The target was a DUF2283 domain-containing protein from Actinomycetota: MSLRAGPYTFNHVTYDGPSDVLYAAIASPGAAAERRPTPEAHVLRFDSRGRFAGIILVSPREQLEREGGVFISLPDGSRARVQGFDRLLGDTNEY

The starting binder was an antibody Fv: VH: QVQLQQSGAELVRPGTSVKISCKASGYTFTQYDMGWVKQRPGHGLEWIGDIVPLIGFTNYNEKFKGKATLTADTSSSTAYMQLSSLTSEDSAVYFCATWQNGNAYWGQGTTLTVSS VL: DIQMTQSSSSFSVSLGDRTTITCKASEDISDALAWFQQKPGNAPRLLISGADILQTGVPSRFSGSGSGKDYTLSITSLQTEDVATYYCQQLYSDTQTFGGGTKLEIK

Modelled complex:
Amino acid sequence: MSLRAGPYTFNHVTYDGPSDVLYAAIASPGAAAERRPTPEAHVLRFDSRGRFAGIILVSPREQLEREGGVFISLPDGSRARVQGFDRLLGDTNEY
Amino acid sequence: QVQLQQSGAELVRPGTSVKISCKASGYTFTQYDMGWVKQRPGHGLEWIGDIVPLIGFTNYNEKFKGKATLTADTSSSTAYMQLSSLTSEDSAVYFCATWQNGNAYWGQGTTLTVSS
Amino acid sequence: DIQMTQSSSSFSVSLGDRTTITCKASEDISDALAWFQQKPGNAPRLLISGADILQTGVPSRFSGSGSGKDYTLSITSLQTEDVATYYCQQLYSDTQTFGGGTKLEIK
Repeated sequence: MSLRAGPYTFNHVTYDGPSDVLYAAIASPGAAAERRPTPEAHVLRFDSRGRFAGIILVSPREQLEREGGVFISLPDGSRARVQGFDRLLGDTNEY
Repeated sequence: QVQLQQSGAELVRPGTSVKISCKASGYTFTQYDMGWVKQRPGHGLEWIGDIVPLIGFTNYNEKFKGKATLTADTSSSTAYMQLSSLTSEDSAVYFCATWQNGNAYWGQGTTLTVSS
Repeated sequence: DIQMTQSSSSFSVSLGDRTTITCKASEDISDALAWFQQKPGNAPRLLISGADILQTGVPSRFSGSGSGKDYTLSITSLQTEDVATYYCQQLYSDTQTFGGGTKLEIK
């Protein structure tokens, strides 16, 4: 299962349904030394070499229901719709 | 220049709570996370958790869940750690720290002594 | 949790000697490792990030190496100001962990 936002594809996705928190990484799970918030109240993650490594979506189901989409500002400041989250919810419908 | 100024030493009784502060300056407090680290004499360093101050998102070491509570006040650029139900095992030096652009910046440490 | 083991808690070396400090992770941490120096009464100081990236202002006699589970901090030509305790930290998982520390003393 993967998610996309702008030019990035996140191939390592973990969703914690009870807390409504999604972790998504580009190359490998968990590799992040630094975290920075976005205007949408999500989190950008950077590895120990300072490279963009992934995202944490905070309450993405709530945002999808309220706003019709999940959005995040990327490291270059551009705003992107997160693609694939609604499909992920459909595939895990009971969670 | 990134500076993290922590509150002063604390001497407290077992069973009480304490709140340690970490005031940030020299950068935009809301743009980076803040971590907390425990150091007991001769026992090295233990990561307690961190907080993203702008949104209040916290991540805790499982060992410290129920012991430590992390909060932040963005209007004063100050992070807080509250330790509850204190025992002698909580006697330590506590540091705040932040990773920014591949560097790590640390507060000066706060010594907590829990004594009956 | 990823456990970080520094096998020696302390050892003594002579001034000018080369020395190494080792750190072993319980699982592959993909170079997500930092080295810190701490002198008594002070906060830790970052020396190395990303297993091998020397931080600005850190003397070039310090270097980091290793991969997978096994990492090394090297100090060539030991100086008196290098007397300290050295910690590794893994930054691979969201539950960050430190090694137990290695205290470096002068003979």

The site joined a strand carrying Glu34, Arg35, Arg36 and Pro37, a hydrophobic patch of Val21, Val43, Ile56 and Val58, and two loops, Ser28 to Ala32 and Asp47 to Gly50. The heavy chain (HC) covered the strand and patch, the light chain (LC) mainly the loops. Antibody residues are marked HC or LC and numbered sequentially along each chain; unmarked residues are the target's.

All structures and binding effects described here were computed, not measured. Each variant was built on and compared with the reference, the best design so far.

The first variant changed HC glutamine 31 to glutamate and HC asparagine 101 to lysine. The modelled interface improved, and this became the reference. HC Glu31, in CDR-H1, only grazed the strand, although its charge plausibly suited the arginines there. HC Lys101, in CDR-H3, kept a backbone hydrogen bond to Glu34 but lost the bond to Arg36. Elsewhere, LC Asp94 gained a salt bridge with Arg35 and HC Trp99 packed against Ser48. Neither replacement could be credited alone.

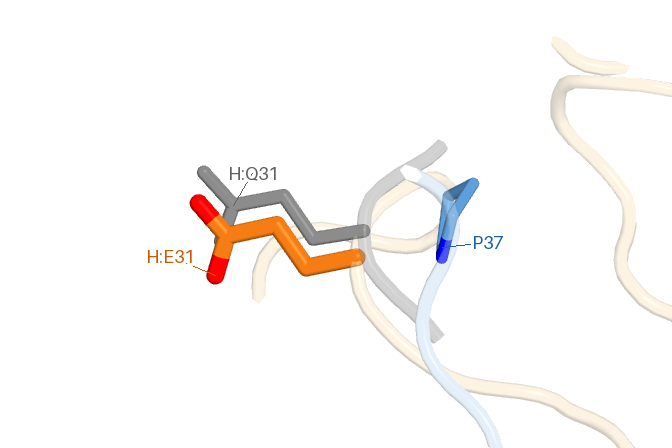
HC glutamine 31 to glutamate beside Pro37, with the old side chain gray, the new one orange and target residues blue. Throughout, dashed lines are the polar contacts of just the one model drawn; the discussion ignores those that don't recur across predictions.

Changing HC aspartate 33 to glutamate and HC phenylalanine 57 to tyrosine was computed to be strongly unfavorable. The longer acid retained the salt bridge with Arg35 but lost the backbone-to-backbone bond. In CDR-H2, HC Tyr57 hydrogen-bonded to Tyr23 and met Val43 but left Val21, suggesting that the hydroxyl shifted the ring within the hydrophobic patch.

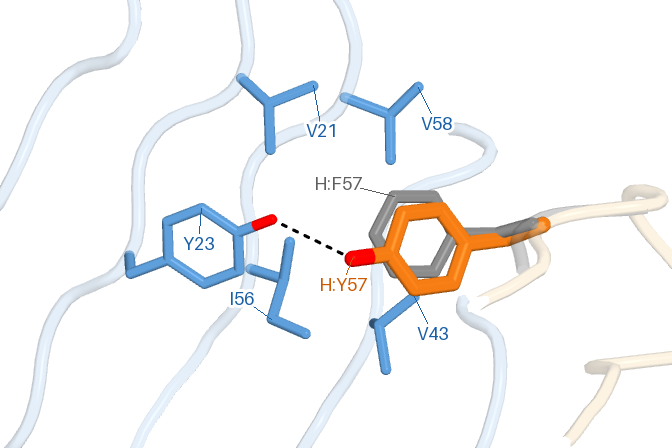
HC phenylalanine 57 to tyrosine, with Val21, Tyr23, Val43, Ile56 and Val58.

With HC isoleucine 55 to tyrosine and LC glycine 50 to leucine, the design ranked far lower. The complex could not be modelled reliably. HC Ile55 had rested against Ala41, and the LC Gly50 backbone had bonded to Ser48 and Arg49; either position may have lacked room for more bulk.

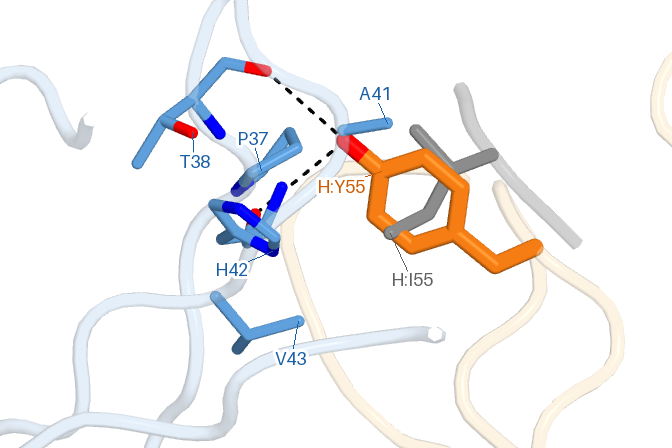
HC isoleucine 55 to tyrosine, with Pro37, Thr38, Ala41, His42 and Val43.

HC phenylalanine 57 to methionine, together with LC serine 93 to tyrosine, was expected to reduce affinity sharply. The flexible methionine held Ile56 but lost Val21 and Val58, and HC Trp99 lost packing too. A new backbone bond from LC Tyr93 to Gly30 apparently did not compensate.

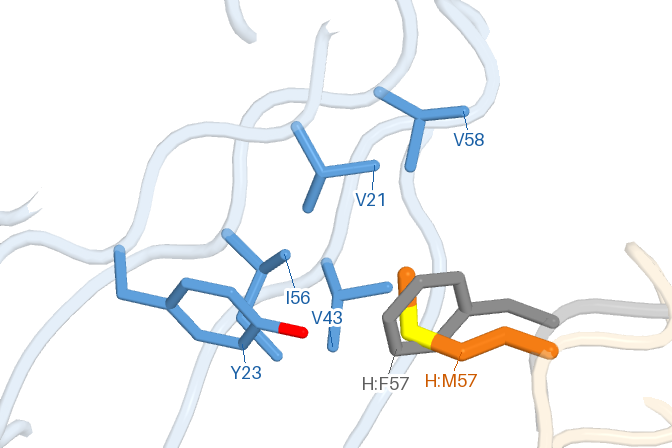
HC phenylalanine 57 to methionine, with Val21, Tyr23, Val43, Ile56 and Val58.

The next variant took HC leucine 54 to glutamine and LC leucine 91 to glutamine, and the modelled interface deteriorated. The glutamines still touched Pro37 and Ala33 respectively, but LC Gln91, in CDR-L3, lost the backbone pairing with Ala32. Polar amides probably suited these nonpolar partners less well.

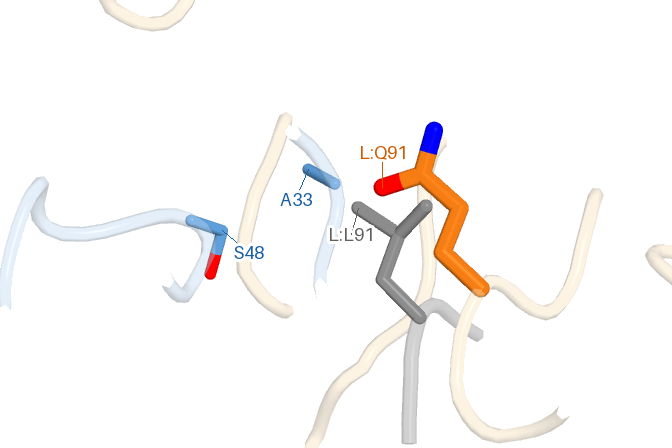
LC leucine 91 to glutamine, with Ala33 and Ser48.

HC leucine 54 to valine plus HC isoleucine 55 to tyrosine was predicted to be very harmful. No dependable binding arrangement emerged. Both variants containing HC Tyr55 had ended this way, which suggested, without proving, that the ring did not fit beside Ala41.

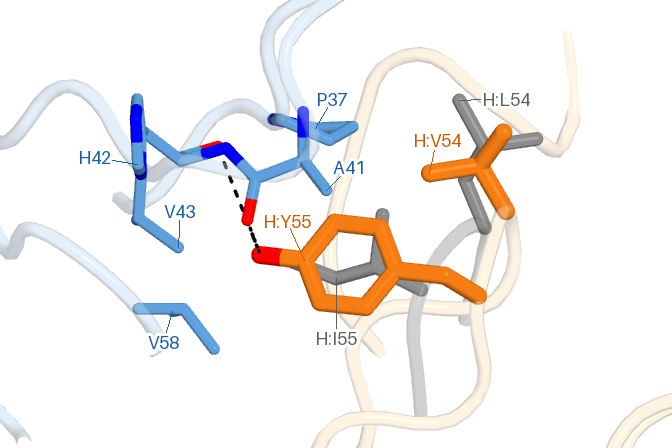
HC isoleucine 55 to tyrosine and leucine 54 to valine, with Pro37, Ala41, His42, Val43 and Val58.

When HC glutamine 100 went to tyrosine and LC serine 49 to threonine, the modelled interface deteriorated greatly. HC Tyr100 remained at the fringe of Glu34. The framework residue LC Ser49 had hydrogen-bonded to the Ser48 backbone, and threonine did not, perhaps because its methyl group misdirected the hydroxyl.

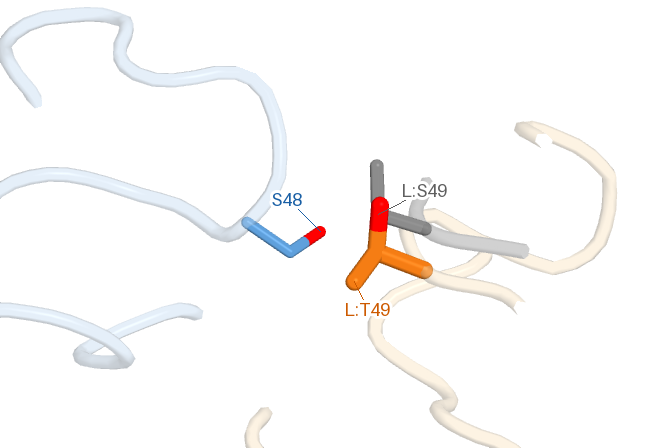
LC serine 49 to threonine, with Ser48.

HC aspartate 33 to serine, with LC serine 30 to threonine, was computed to be favorable and gave the new reference. HC Ser33 surrendered the salt bridge with Arg35 but preserved the packing and both hydrogen bonds to its backbone. With HC Asp50 and LC Asp94 already serving that arginine, a third acid may have been surplus. LC Thr30 made no lasting target contact, while HC Phe57 gained Val43.

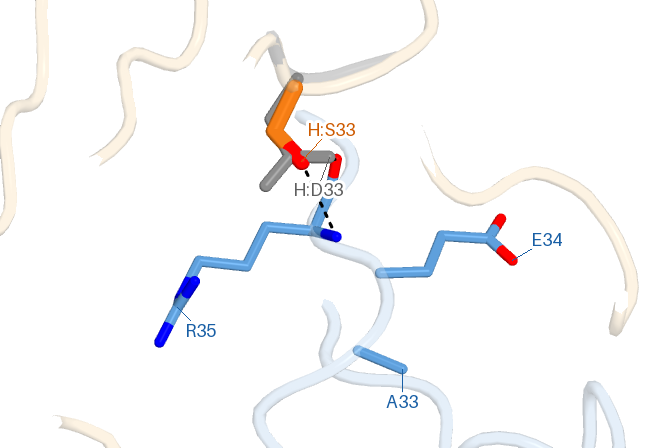
HC aspartate 33 to serine, with Ala33, Glu34 and Arg35.

Pairing HC phenylalanine 57 to tyrosine with LC leucine 91 to alanine produced a design that ranked much lower. The tyrosine again bonded to Tyr23 and lost Val21. LC Ala91 kept its contacts with Ala32 and Ala33, though with less hydrophobic surface to offer. HC Glu31 also lost the salt bridge and backbone bond it had by then formed with Arg36.

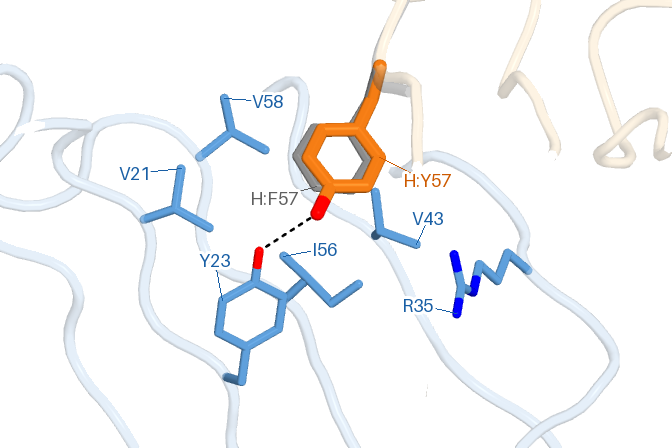
HC phenylalanine 57 to tyrosine, with Val21, Tyr23, Arg35, Val43, Ile56 and Val58.

HC valine 52 to threonine and LC aspartate 52 to serine were predicted to be harmless but no help, so the reference stood. The threonine, shaped like valine, kept Pro37 while losing Val43. The serine gave up a salt bridge with Arg49, which therefore seemed to contribute little.

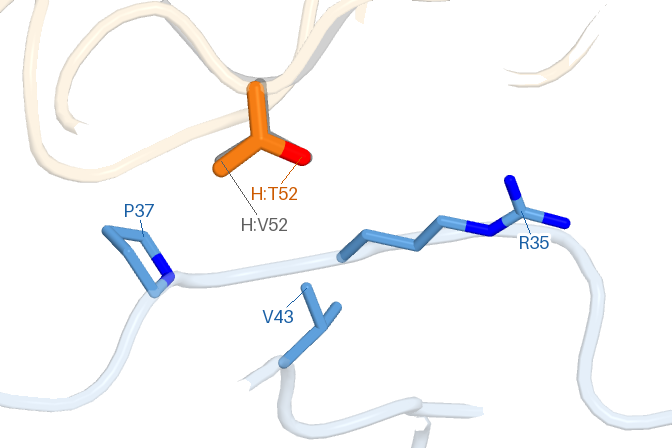
HC valine 52 to threonine, with Arg35, Pro37 and Val43.

LC isoleucine 53 to valine and LC tyrosine 92 to asparagine left expected affinity about level. The valine still lay against Arg49. The asparagine exchanged packing on Ser28 and Pro29 for a hydrogen bond to Ser28, keeping the backbone bond to Gly30 but not to Ala31. This loop appeared not to require an aromatic partner.

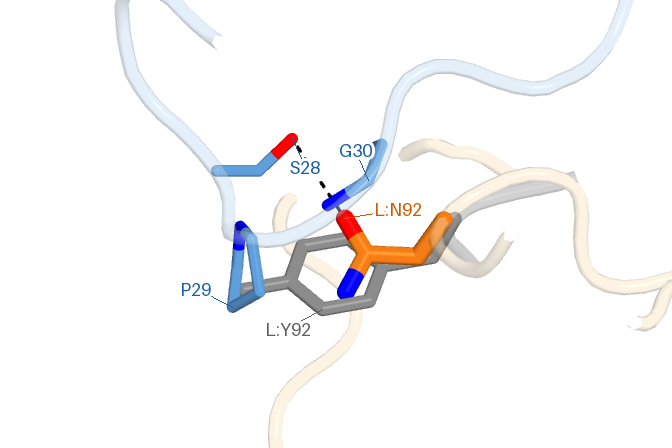
LC tyrosine 92 to asparagine, with Ser28, Pro29 and Gly30.

A variant carrying HC glycine 102 to leucine and LC tyrosine 92 to phenylalanine ranked about the same as the reference. The phenylalanine reproduced the tyrosine's contacts, so the hydroxyl seemed dispensable. The leucine added packing on Arg49 and Gly50, possibly offset by hydrogen bonds lost at Arg35 and Arg36.

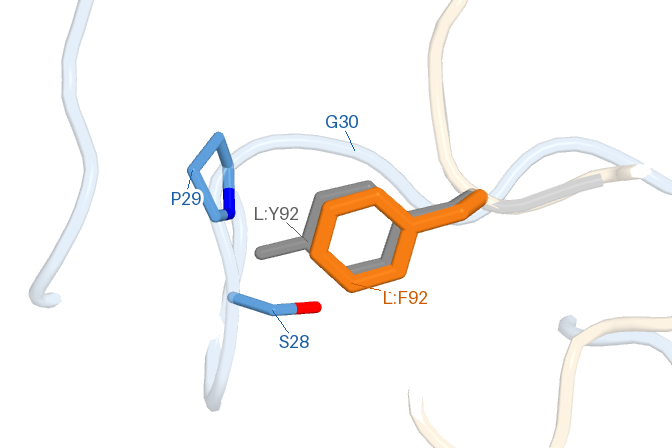
LC tyrosine 92 to phenylalanine, with Ser28, Pro29 and Gly30.

Replacing HC phenylalanine 57 with isoleucine and LC leucine 91 with tyrosine was computed to be highly unfavorable. The model could not place the antibody with confidence. Isoleucine may have been too small to span the hydrophobic patch, or tyrosine too large beside Ala33.

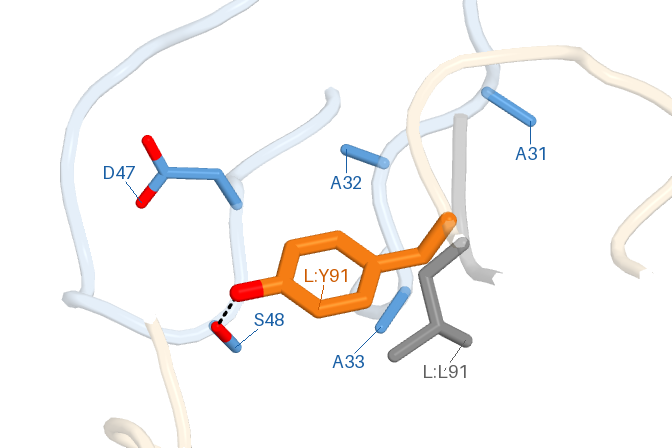
LC leucine 91 to tyrosine, with Ala31, Ala32, Ala33, Asp47 and Ser48.

HC phenylalanine 57 to tyrosine, now with LC tyrosine 92 to methionine, was expected to reduce affinity. The methionine retained both backbone bonds to the loop, while HC Tyr57 once more bonded to Tyr23 and lost Val21. Since LC position 92 had tolerated other replacements, the added hydroxyl was the likelier cause.

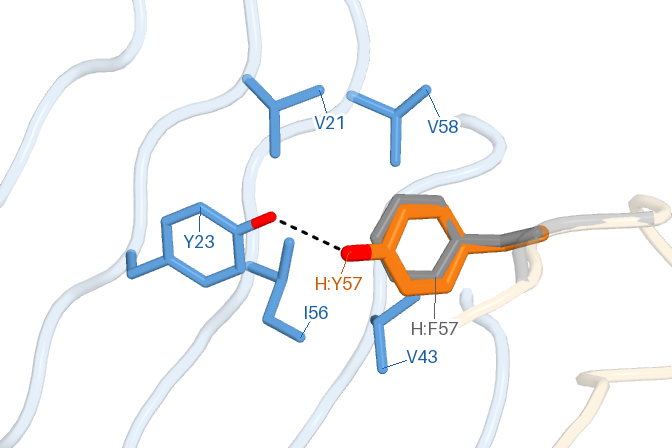
HC phenylalanine 57 to tyrosine, with Val21, Tyr23, Val43, Ile56 and Val58.

After HC glutamate 31 to glutamine and HC lysine 101 to arginine, the modelled interface neither improved nor deteriorated appreciably, and the reference was kept. The glutamine lost both bonds to Arg36, suggesting that this salt bridge was not essential. The arginine kept the bond to Glu34, which came from the HC backbone.

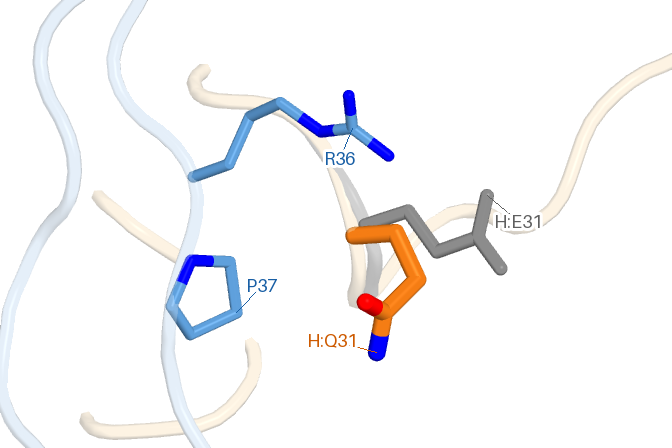
HC glutamate 31 to glutamine, with Arg36 and Pro37.

LC alanine 32 to aspartate and LC threonine 95 to proline were predicted to be helpful, and both were carried forward. In CDR-L1, the alanine had scarcely reached Ser48; the aspartate hydrogen-bonded to both its side chain and backbone and packed against Asp47. These bonds plausibly outweighed the nearness of two acids. LC Pro95 had no persistent target contact, although an effect on loop shape could not be excluded.

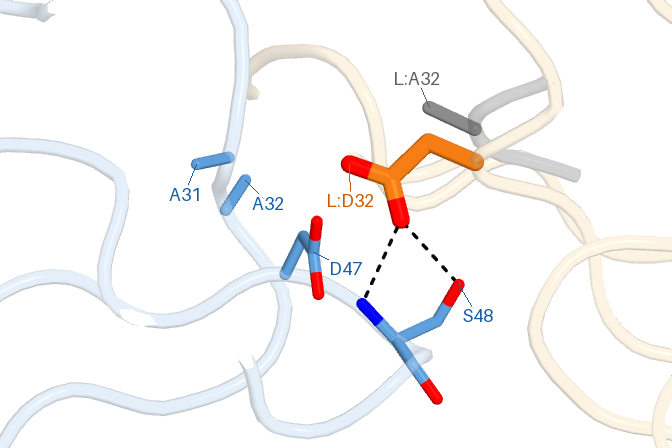
LC alanine 32 to aspartate, with Ala31, Ala32, Asp47 and Ser48.

That variant was the best overall and ranked far higher than the start, with a confidently modelled interface. It carried HC Glu31, Ser33 and Lys101 and LC Thr30, Asp32 and Pro95: VH: QVQLQQSGAELVRPGTSVKISCKASGYTFTEYSMGWVKQRPGHGLEWIGDIVPLIGFTNYNEKFKGKATLTADTSSSTAYMQLSSLTSEDSAVYFCATWQKGNAYWGQGTTLTVSS VL: DIQMTQSSSSFSVSLGDRTTITCKASEDITDDLAWFQQKPGNAPRLLISGADILQTGVPSRFSGSGSGKDYTLSITSLQTEDVATYYCQQLYSDPQTFGGGTKLEIK

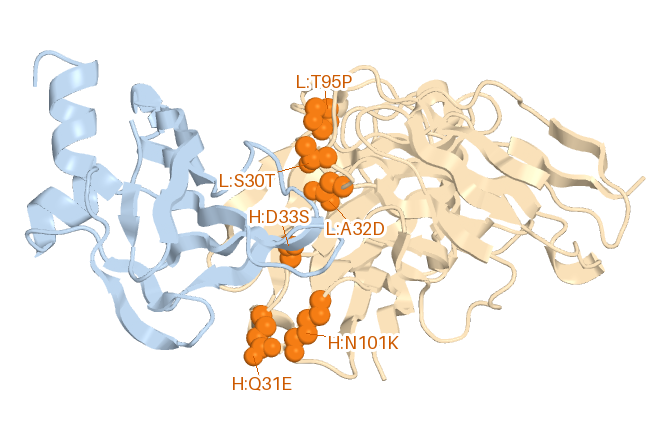
The final complex, with the target pale blue, the binder pale orange and side chains differing from the start as orange spheres.

Although every replacement was tested in a pair, the predictions favored a consistent pattern. The hydrophobic patch was best served by HC Phe57, with aliphatic HC Leu54 and Ile55 against Pro37 and Ala41. Arg35 was well held by small, polar HC Ser33 at its backbone and by HC Asp50 and LC Asp94 at its charge. Ser48 favored compact hydrogen-bonding partners, LC Asp32 and Ser49, alongside LC Gly50, while LC Leu91 supplied backbone pairing with Ala32 and packing on Ala33. LC position 92 and the salt bridges to Arg36 and Arg49 allowed more freedom. The predictions argued against tyrosine or nonaromatic residues at HC 57, added bulk at HC 55 or LC 49 and 50, and giving up leucine at LC 91.